# Substitutions in a minibinder against a Nocardia polyketide cyclase/dehydrase/lipid transport protein

Target sequence, possibly a single domain of this protein: MRTVMVAVSADIAAPPPKVWEQVVDWERPRDWVLEAAEFQVVSTQHTGVGVIVEATVGVGCVRTGDRFRTDVWQPPDGSGSGHLGLAHLGWVEGRGDIHLTSLPDGRTRLTWRERLQPPLGWVGEFGLRLVSPLLAWTCRRELAHLRASVEA

Starting minibinder, 89 residues: SELERVLEEAYALLAEAVEADDAEAPFRIAFDAIAYTEENGTEADLEAADRRSFEILLGRNDGIDVEVEVTNSKGKTTTYVFKGEDPNQ

This is the structural model for those sequences.
Amino acid sequence: MRTVMVAVSADIAAPPPKVWEQVVDWERPRDWVLEAAEFQVVSTQHTGVGVIVEATVGVGCVRTGDRFRTDVWQPPDGSGSGHLGLAHLGWVEGRGDIHLTSLPDGRTRLTWRERLQPPLGWVGEFGLRLVSPLLAWTCRRELAHLRASVEA
Amino acid sequence: SELERVLEEAYALLAEAVEADDAEAPFRIAFDAIAYTEENGTEADLEAADRRSFEILLGRNDGIDVEVEVTNSKGKTTTYVFKGEDPNQ
Repeated sequence: MRTVMVAVSADIAAPPPKVWEQVVDWERPRDWVLEAAEFQVVSTQHTGVGVIVEATVGVGCVRTGDRFRTDVWQPPDGSGSGHLGLAHLGWVEGRGDIHLTSLPDGRTRLTWRERLQPPLGWVGEFGLRLVSPLLAWTCRRELAHLRASVEA
Repeated sequence: SELERVLEEAYALLAEAVEADDAEAPFRIAFDAIAYTEENGTEADLEAADRRSFEILLGRNDGIDVEVEVTNSKGKTTTYVFKGEDPNQ
């Protein structure tokens, strides 16, 4: 089975509820991702299990996008632990998981795991090697920018 | 060798793009380097190109730890781990 997993982790100088607010702020601007990238909630609900988010790239006209559905929604409560689970609904099967853990001194450890299983037939082992740098660079950049936004 | 020369140029460009925090160029340059090595190198060359590309993309001292696991069609898993120690702490 051909798969790629990327996990990125950082300690964020903010308490878990503040980090959670940014993580689930689906429609916050992301101008640091590809040109004109937009994230939009397309489900009727905006919180909880069952939120569907569409990520689109706009070049001139409307572009194709990929969709993600929440299947785990555990905001940090008195325990300080949080977990957001997302299923990929697009042509690439996979899931994302974001875990928040309370640290001493009022900080939060955020760990984000993406596990993708590229489509069979035209994305063989060669395709898996090509997807890995994209996934790794994108996840790392997203976390760096999220941290900067939360800590601002 | 020609492979070594081409990759050396690619890795220099990759490092520049990473330093510039470009959204797209780093993965494109890494992608091209891996593809060129697949056409022009051995399996050992390809494994080295993967490692070098990930080192440049991910081996920064900015407080972000990165782990990448790649499982090939034969079931072999290769794991890359990069610690993001912040030098300004």

The site combined a strand edge, target T3 to S9, with a helical surface from target E125 to R147. The binder's first strand paired with that edge, while its second and third helices covered target F126, L130, P133, L134 and W137. Acidic binder residues met target R129, R140 and R141. All structures and binding changes described here were computed, not observed in experiments.

## F54→H

Predicted binding improved with F54→H, in the binder's third helix. Phenylalanine had rested against target S132 and P133. Histidine kept the proline contact and hydrogen-bonded to the serine, suggesting that a polar ring suited this partly polar patch. Although the salt bridge from binder D50 to target R129 was among the contacts lost, this variant became the running best.

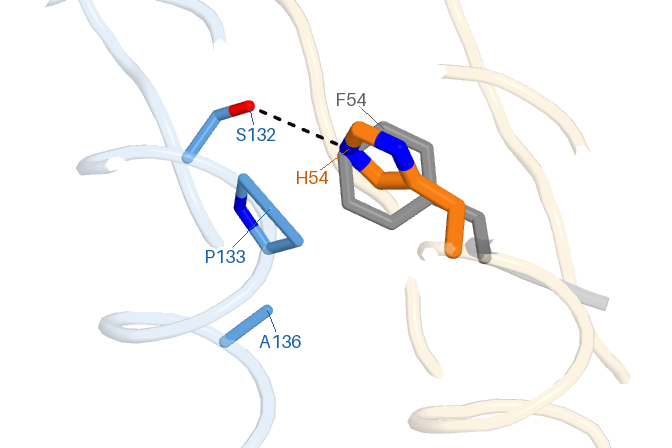
F54→H beside target S132, P133 and A136, with the old side chain gray, the new one orange and target residues blue. These views use one predicted model apiece and draw its polar contacts as dashes; a bond that most other predictions lack is treated as absent in the text.

## A35→W

A35→W, in the second helix, left predicted binding unchanged. Alanine already lay against target F126, and the much larger indole found no additional partner. The running best kept alanine.

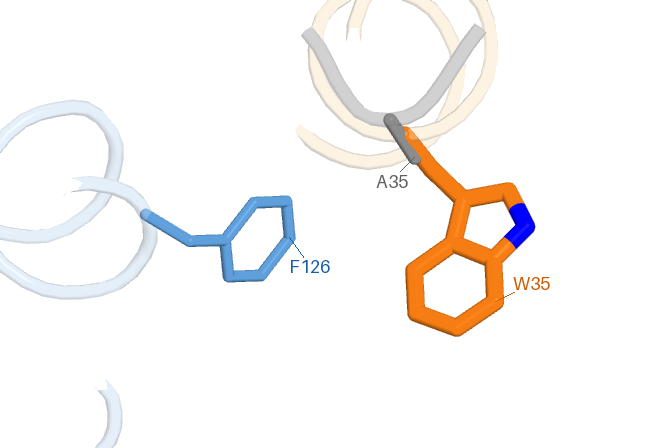
A35→W beside target F126.

## A23→Q and D86→G

Together, A23→Q and D86→G were predicted to be tolerated, and neither was retained. At the start of the second helix, alanine had grazed target V33, L34 and R141; glutamine reached more neighbors, just as lightly. Binder loop position 86 made no lasting target contact with either residue.

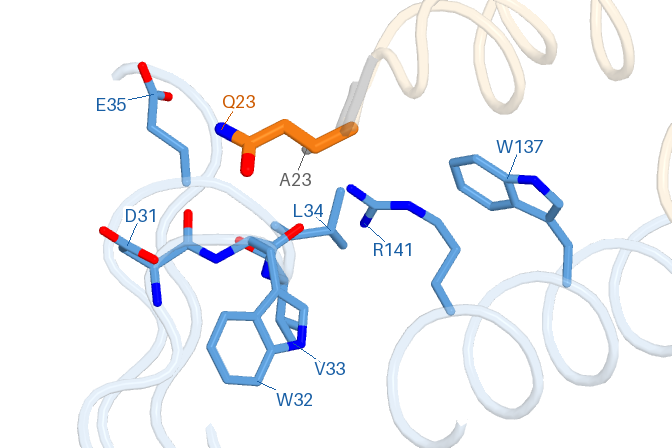
A23→Q near target D31 to E35, W137 and R141.

## D21→V, E43→P and D62→E

Predicted affinity fell with D21→V, E43→P and D62→E, and the set was dropped. In the binder's loops, valine gave up the salt bridge and backbone hydrogen bond to target R141, while glutamate kept a backbone hydrogen bond to target R147 but lost the bridge to R140. Proline, in the third helix, removed a bridge to target R129, although binder D50 regained one. Weaker charge pairing was a plausible cause, but no single substitution could be blamed.

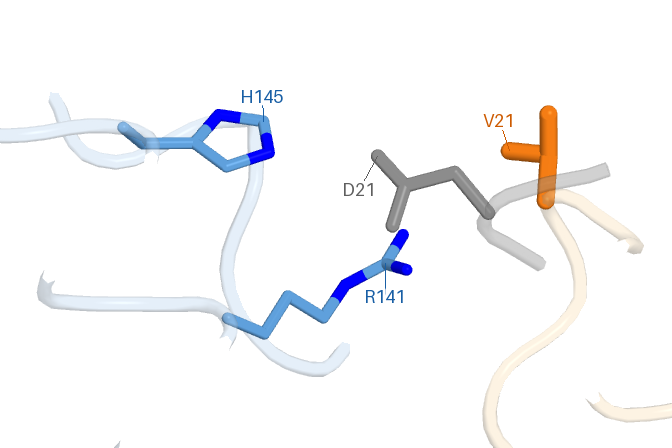
D21→V beside target R141 and H145.

## H54→Q, R60→N and E67→M

The variant combining H54→Q, R60→N and E67→M had weaker predicted binding and was set aside. Glutamine still touched target P133 but lacked histidine's hydrogen bond to S132. The loop asparagine largely withdrew from target R140, relieving a like-charge approach at the cost of packing. On the strand, methionine preserved backbone pairing and shifted its packing from target M5 to A7. Losing the histidine may have mattered, though its effect was not isolated.

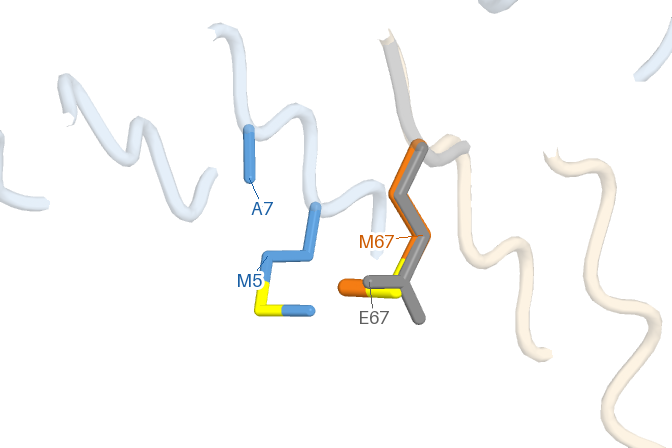
E67→M beside target M5 and A7.

## T77→I

T77→I made no appreciable difference to predicted affinity. Neither side chain at this position in the binder's second strand engaged the target steadily, and threonine stayed.

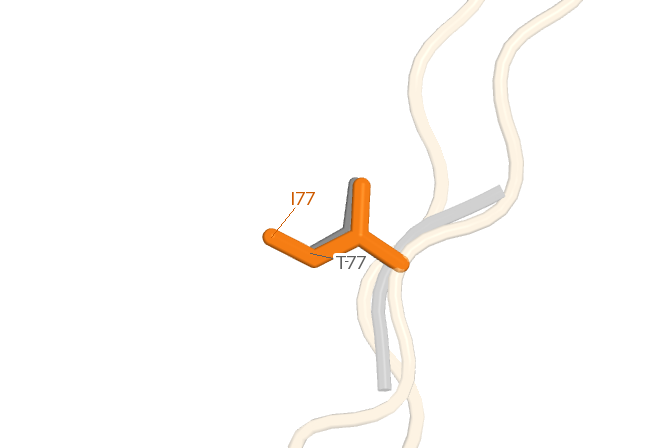
T77→I, with no target residue near enough to show.

## E67→W

With E67→W, predicted binding was unchanged. Tryptophan lay across target A7 and S9 instead of M5, while the backbone hydrogen bonding to A7 persisted. Since strand pairing uses main-chain atoms, it can apparently accommodate very different side chains here. The substitution was not carried forward.

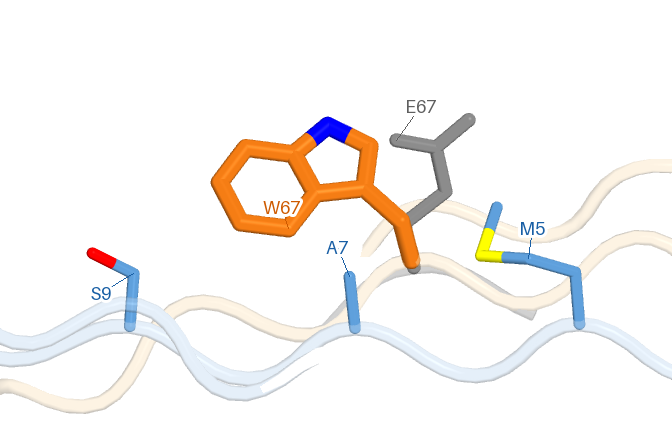
E67→W beside target M5, A7 and S9.

## T71→S and D86→N

Predicted affinity held level with T71→S and D86→N. Serine, lacking only threonine's methyl group, maintained the backbone pairing with target T3, and binder residue 86 again had no steady partner. Neither entered the running best.

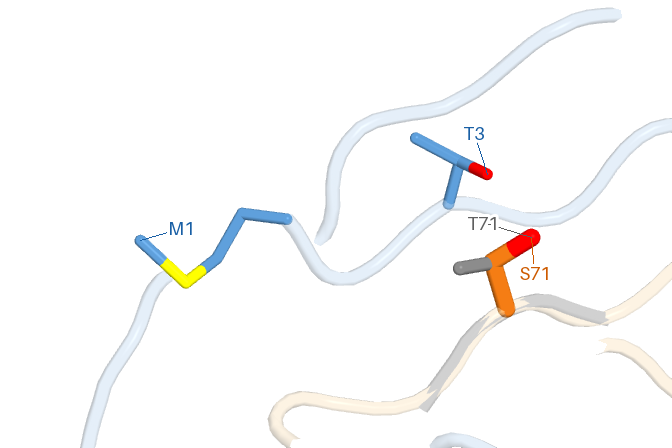
T71→S beside target M1 and T3.

## D22→N

D22→N was predicted to be tolerated but was not kept. Both residues only brushed target W137 from a binder loop, so removing the charge had little to disturb.

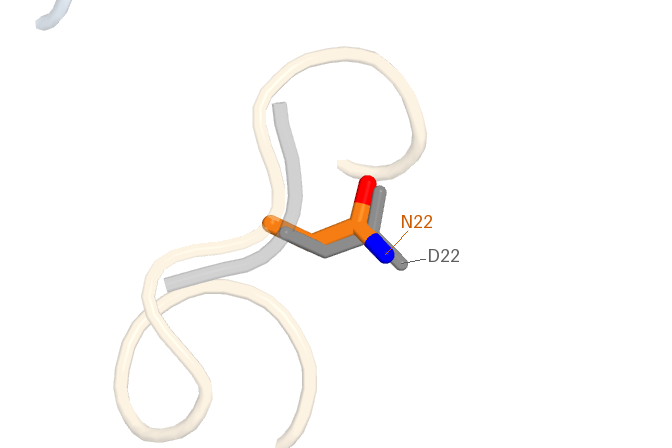
D22→N, with no target residue within drawing range.

## P26→I, D50→E and T71→E

Predicted affinity rose with P26→I, D50→E and T71→E, which formed the new running best. Isoleucine took over proline's place against target W137 in the second helix. In the third helix, the longer E50 formed a salt bridge with target R129, where aspartate had only packed. Binder E71 kept its strand pairing, added a side-chain hydrogen bond to target T3 and touched M1. Nearby, binder S73 gained a backbone hydrogen bond to target E125. The glutamates' reach may have helped, but the credit belonged to the whole set.

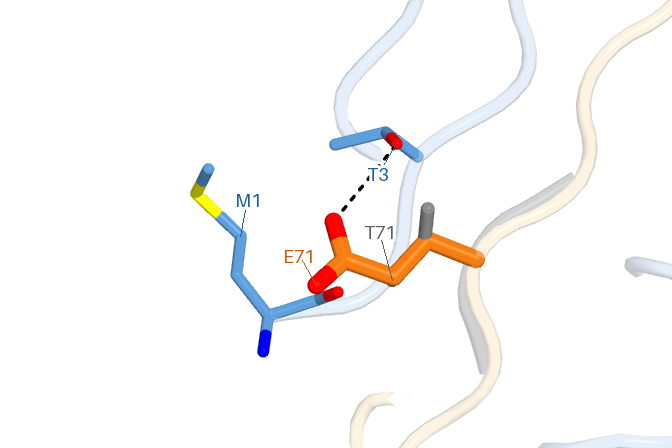
T71→E beside target M1 and T3.

## V68→L

The strand substitution V68→L neither raised nor lowered predicted affinity. Valine had contacted target V6, whereas leucine reached the helix at target S132, P133 and A136. Binder H54 lost its hydrogen bond to S132, so new packing may have offset lost polar contact. Valine was retained.

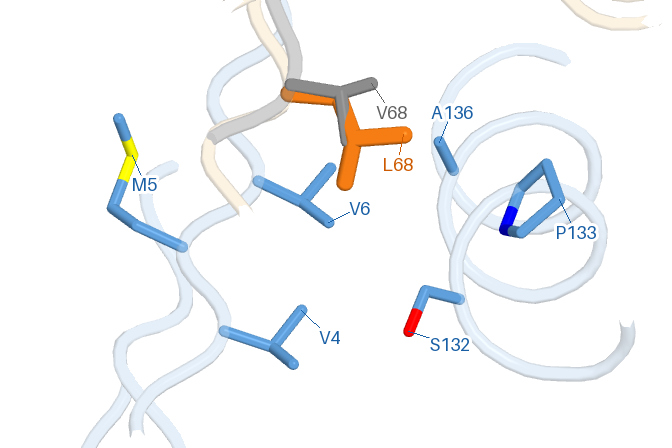
V68→L between target V4 to V6 and target S132, P133 and A136.

## A30→V, L58→V and R60→A

A30→V, L58→V and R60→A left predicted binding about where it was and were not adopted. In the second helix, V30 turned a glancing contact with target L130 into packing. In the third, V58 still covered target A136 and W137, and packed against R140 in place of a backbone hydrogen bond. Binder A60 lost contact with R140, suggesting that arginine was dispensable there, at least in this combination.

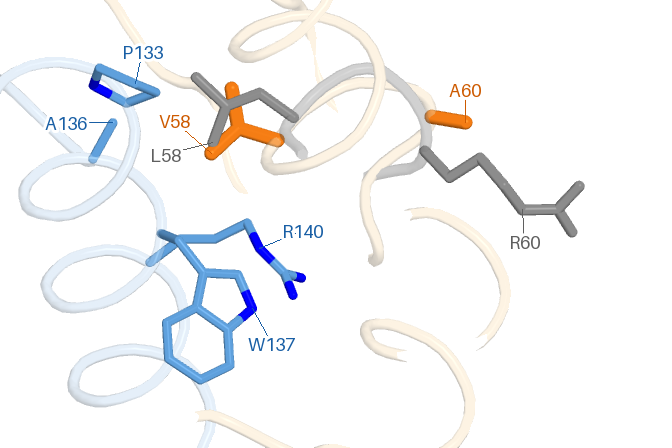
L58→V and R60→A near target P133, A136, W137 and R140.

## F31→H, L57→N and N61→R

Predicted binding was much weaker with F31→H, L57→N and N61→R, so the running best stood. Histidine still met target F126 and L130 from the second helix. Asparagine, in the third, stayed against target W137 but traded leucine's packing on P133 for a hydrogen bond to its backbone; binder L57 and L58 had also made backbone hydrogen bonds to target R140, now gone. Binder loop position 61 had no stable contact either way. Burying polar groups against nonpolar surface costs hydration, a likely explanation, though the substitutions were not separated.

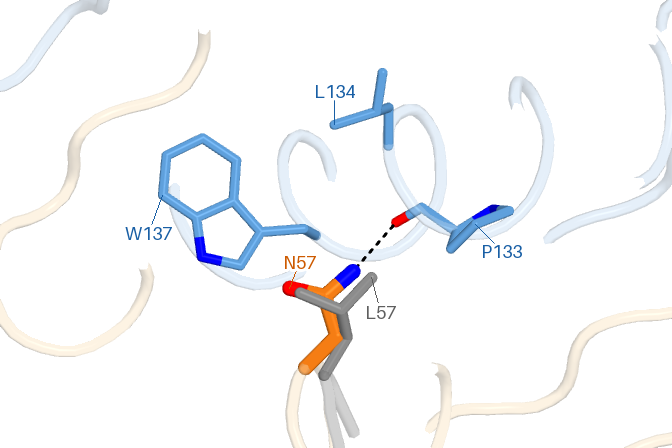
L57→N beside target P133, L134 and W137.

## D62→W and E69→A

The pair D62→W and E69→A was predicted to be tolerated, without displacing the running best. Tryptophan kept the loop's backbone hydrogen bond to target R147 and spread over R140, R141 and A144; arginine side chains offer good surfaces for an aromatic ring. Alanine preserved strand pairing with target M5 but no longer packed against it. The gain and loss may have cancelled.

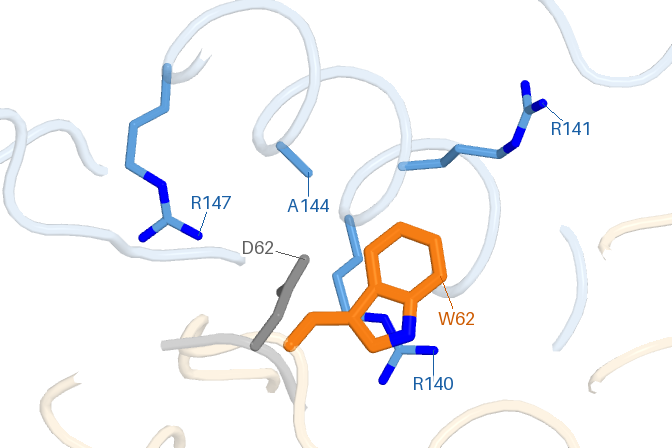
D62→W beside target R140, R141, A144 and R147.

## V18→A and E85→D

Predicted affinity increased with V18→A and E85→D, and both were carried forward. Neither binder position, in the first helix and a loop respectively, held a steady target contact just before or after the change. Elsewhere, binder F27 and I34 gained packing with target L130, and binder D21 with target R141. The same gains had accompanied V68→L without predicted benefit, so the contacts did not explain this result.

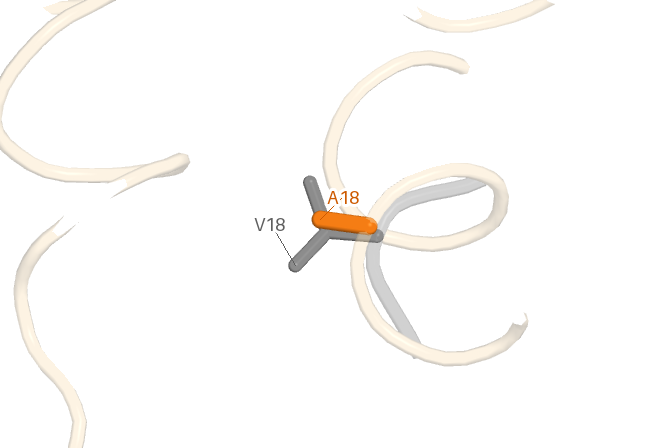
V18→A, with no target residue close enough to appear.

## L46→Y, S53→M and V70→Q

Combining L46→Y, S53→M and V70→Q reduced predicted binding, and the variant was discarded. In the third helix, tyrosine lay against target R129 as leucine had, and methionine packed against target P133, which serine had scarcely reached. On the strand, glutamine exchanged valine's contact with target L128 for a hydrogen bond to S132. Binder F27 also left target L130, and binder E71 lost its side-chain bond to target T3. Lost nonpolar packing may have outweighed the additions, though each substitution's share was unresolved.

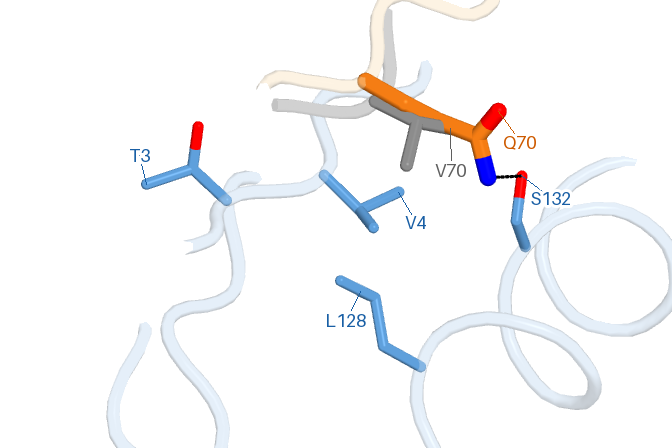
V70→Q beside target T3, V4, L128 and S132.

## The resulting design

The best design overall carried V18→A, P26→I, D50→E, F54→H, T71→E and E85→D. Its predicted binding was much stronger than the starting design's, and its interface was modelled with confidence.

Final sequence: SELERVLEEAYALLAEAAEADDAEAIFRIAFDAIAYTEENGTEADLEAAERRSHEILLGRNDGIDVEVEVENSKGKTTTYVFKGDDPNQ

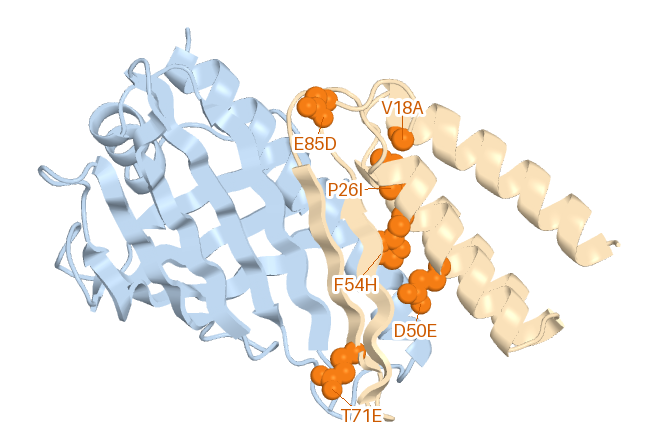
The final complex, with the target pale blue, the binder pale orange and side chains that differ from the start as orange spheres.

## What the predictions favor

The predictions favored a binder strand, residues 65 to 71, paired with target T3 to S9, alongside nonpolar coverage of the target's helical surface. Binder I26, F27, F31, I34, L57 and L58 covered the stretch from target F126 to W137, I64 met L143 and A144, and V70 met L128. Variants that included polar replacements at binder positions 31 and 57, or at 70, were predicted to be damaging even though new hydrogen bonds formed.

Polar side chains were favored where they had polar partners. Histidine at binder position 54, facing target S132, was the only individually isolated predicted gain. Glutamates at binder positions 50 and 71, facing target R129 and T3, helped as part of a set. Binder D21 and E43 paired with target R141 and R129, and the predictions argued for keeping such pairs, although position 62 accepted tryptophan in one combination.

Extra bulk at binder positions 35, 67 and 68 brought no predicted advantage. The pattern to avoid appeared to be trading away hydrophobic packing or several salt bridges at once, with the caution that this evidence came from combined substitutions.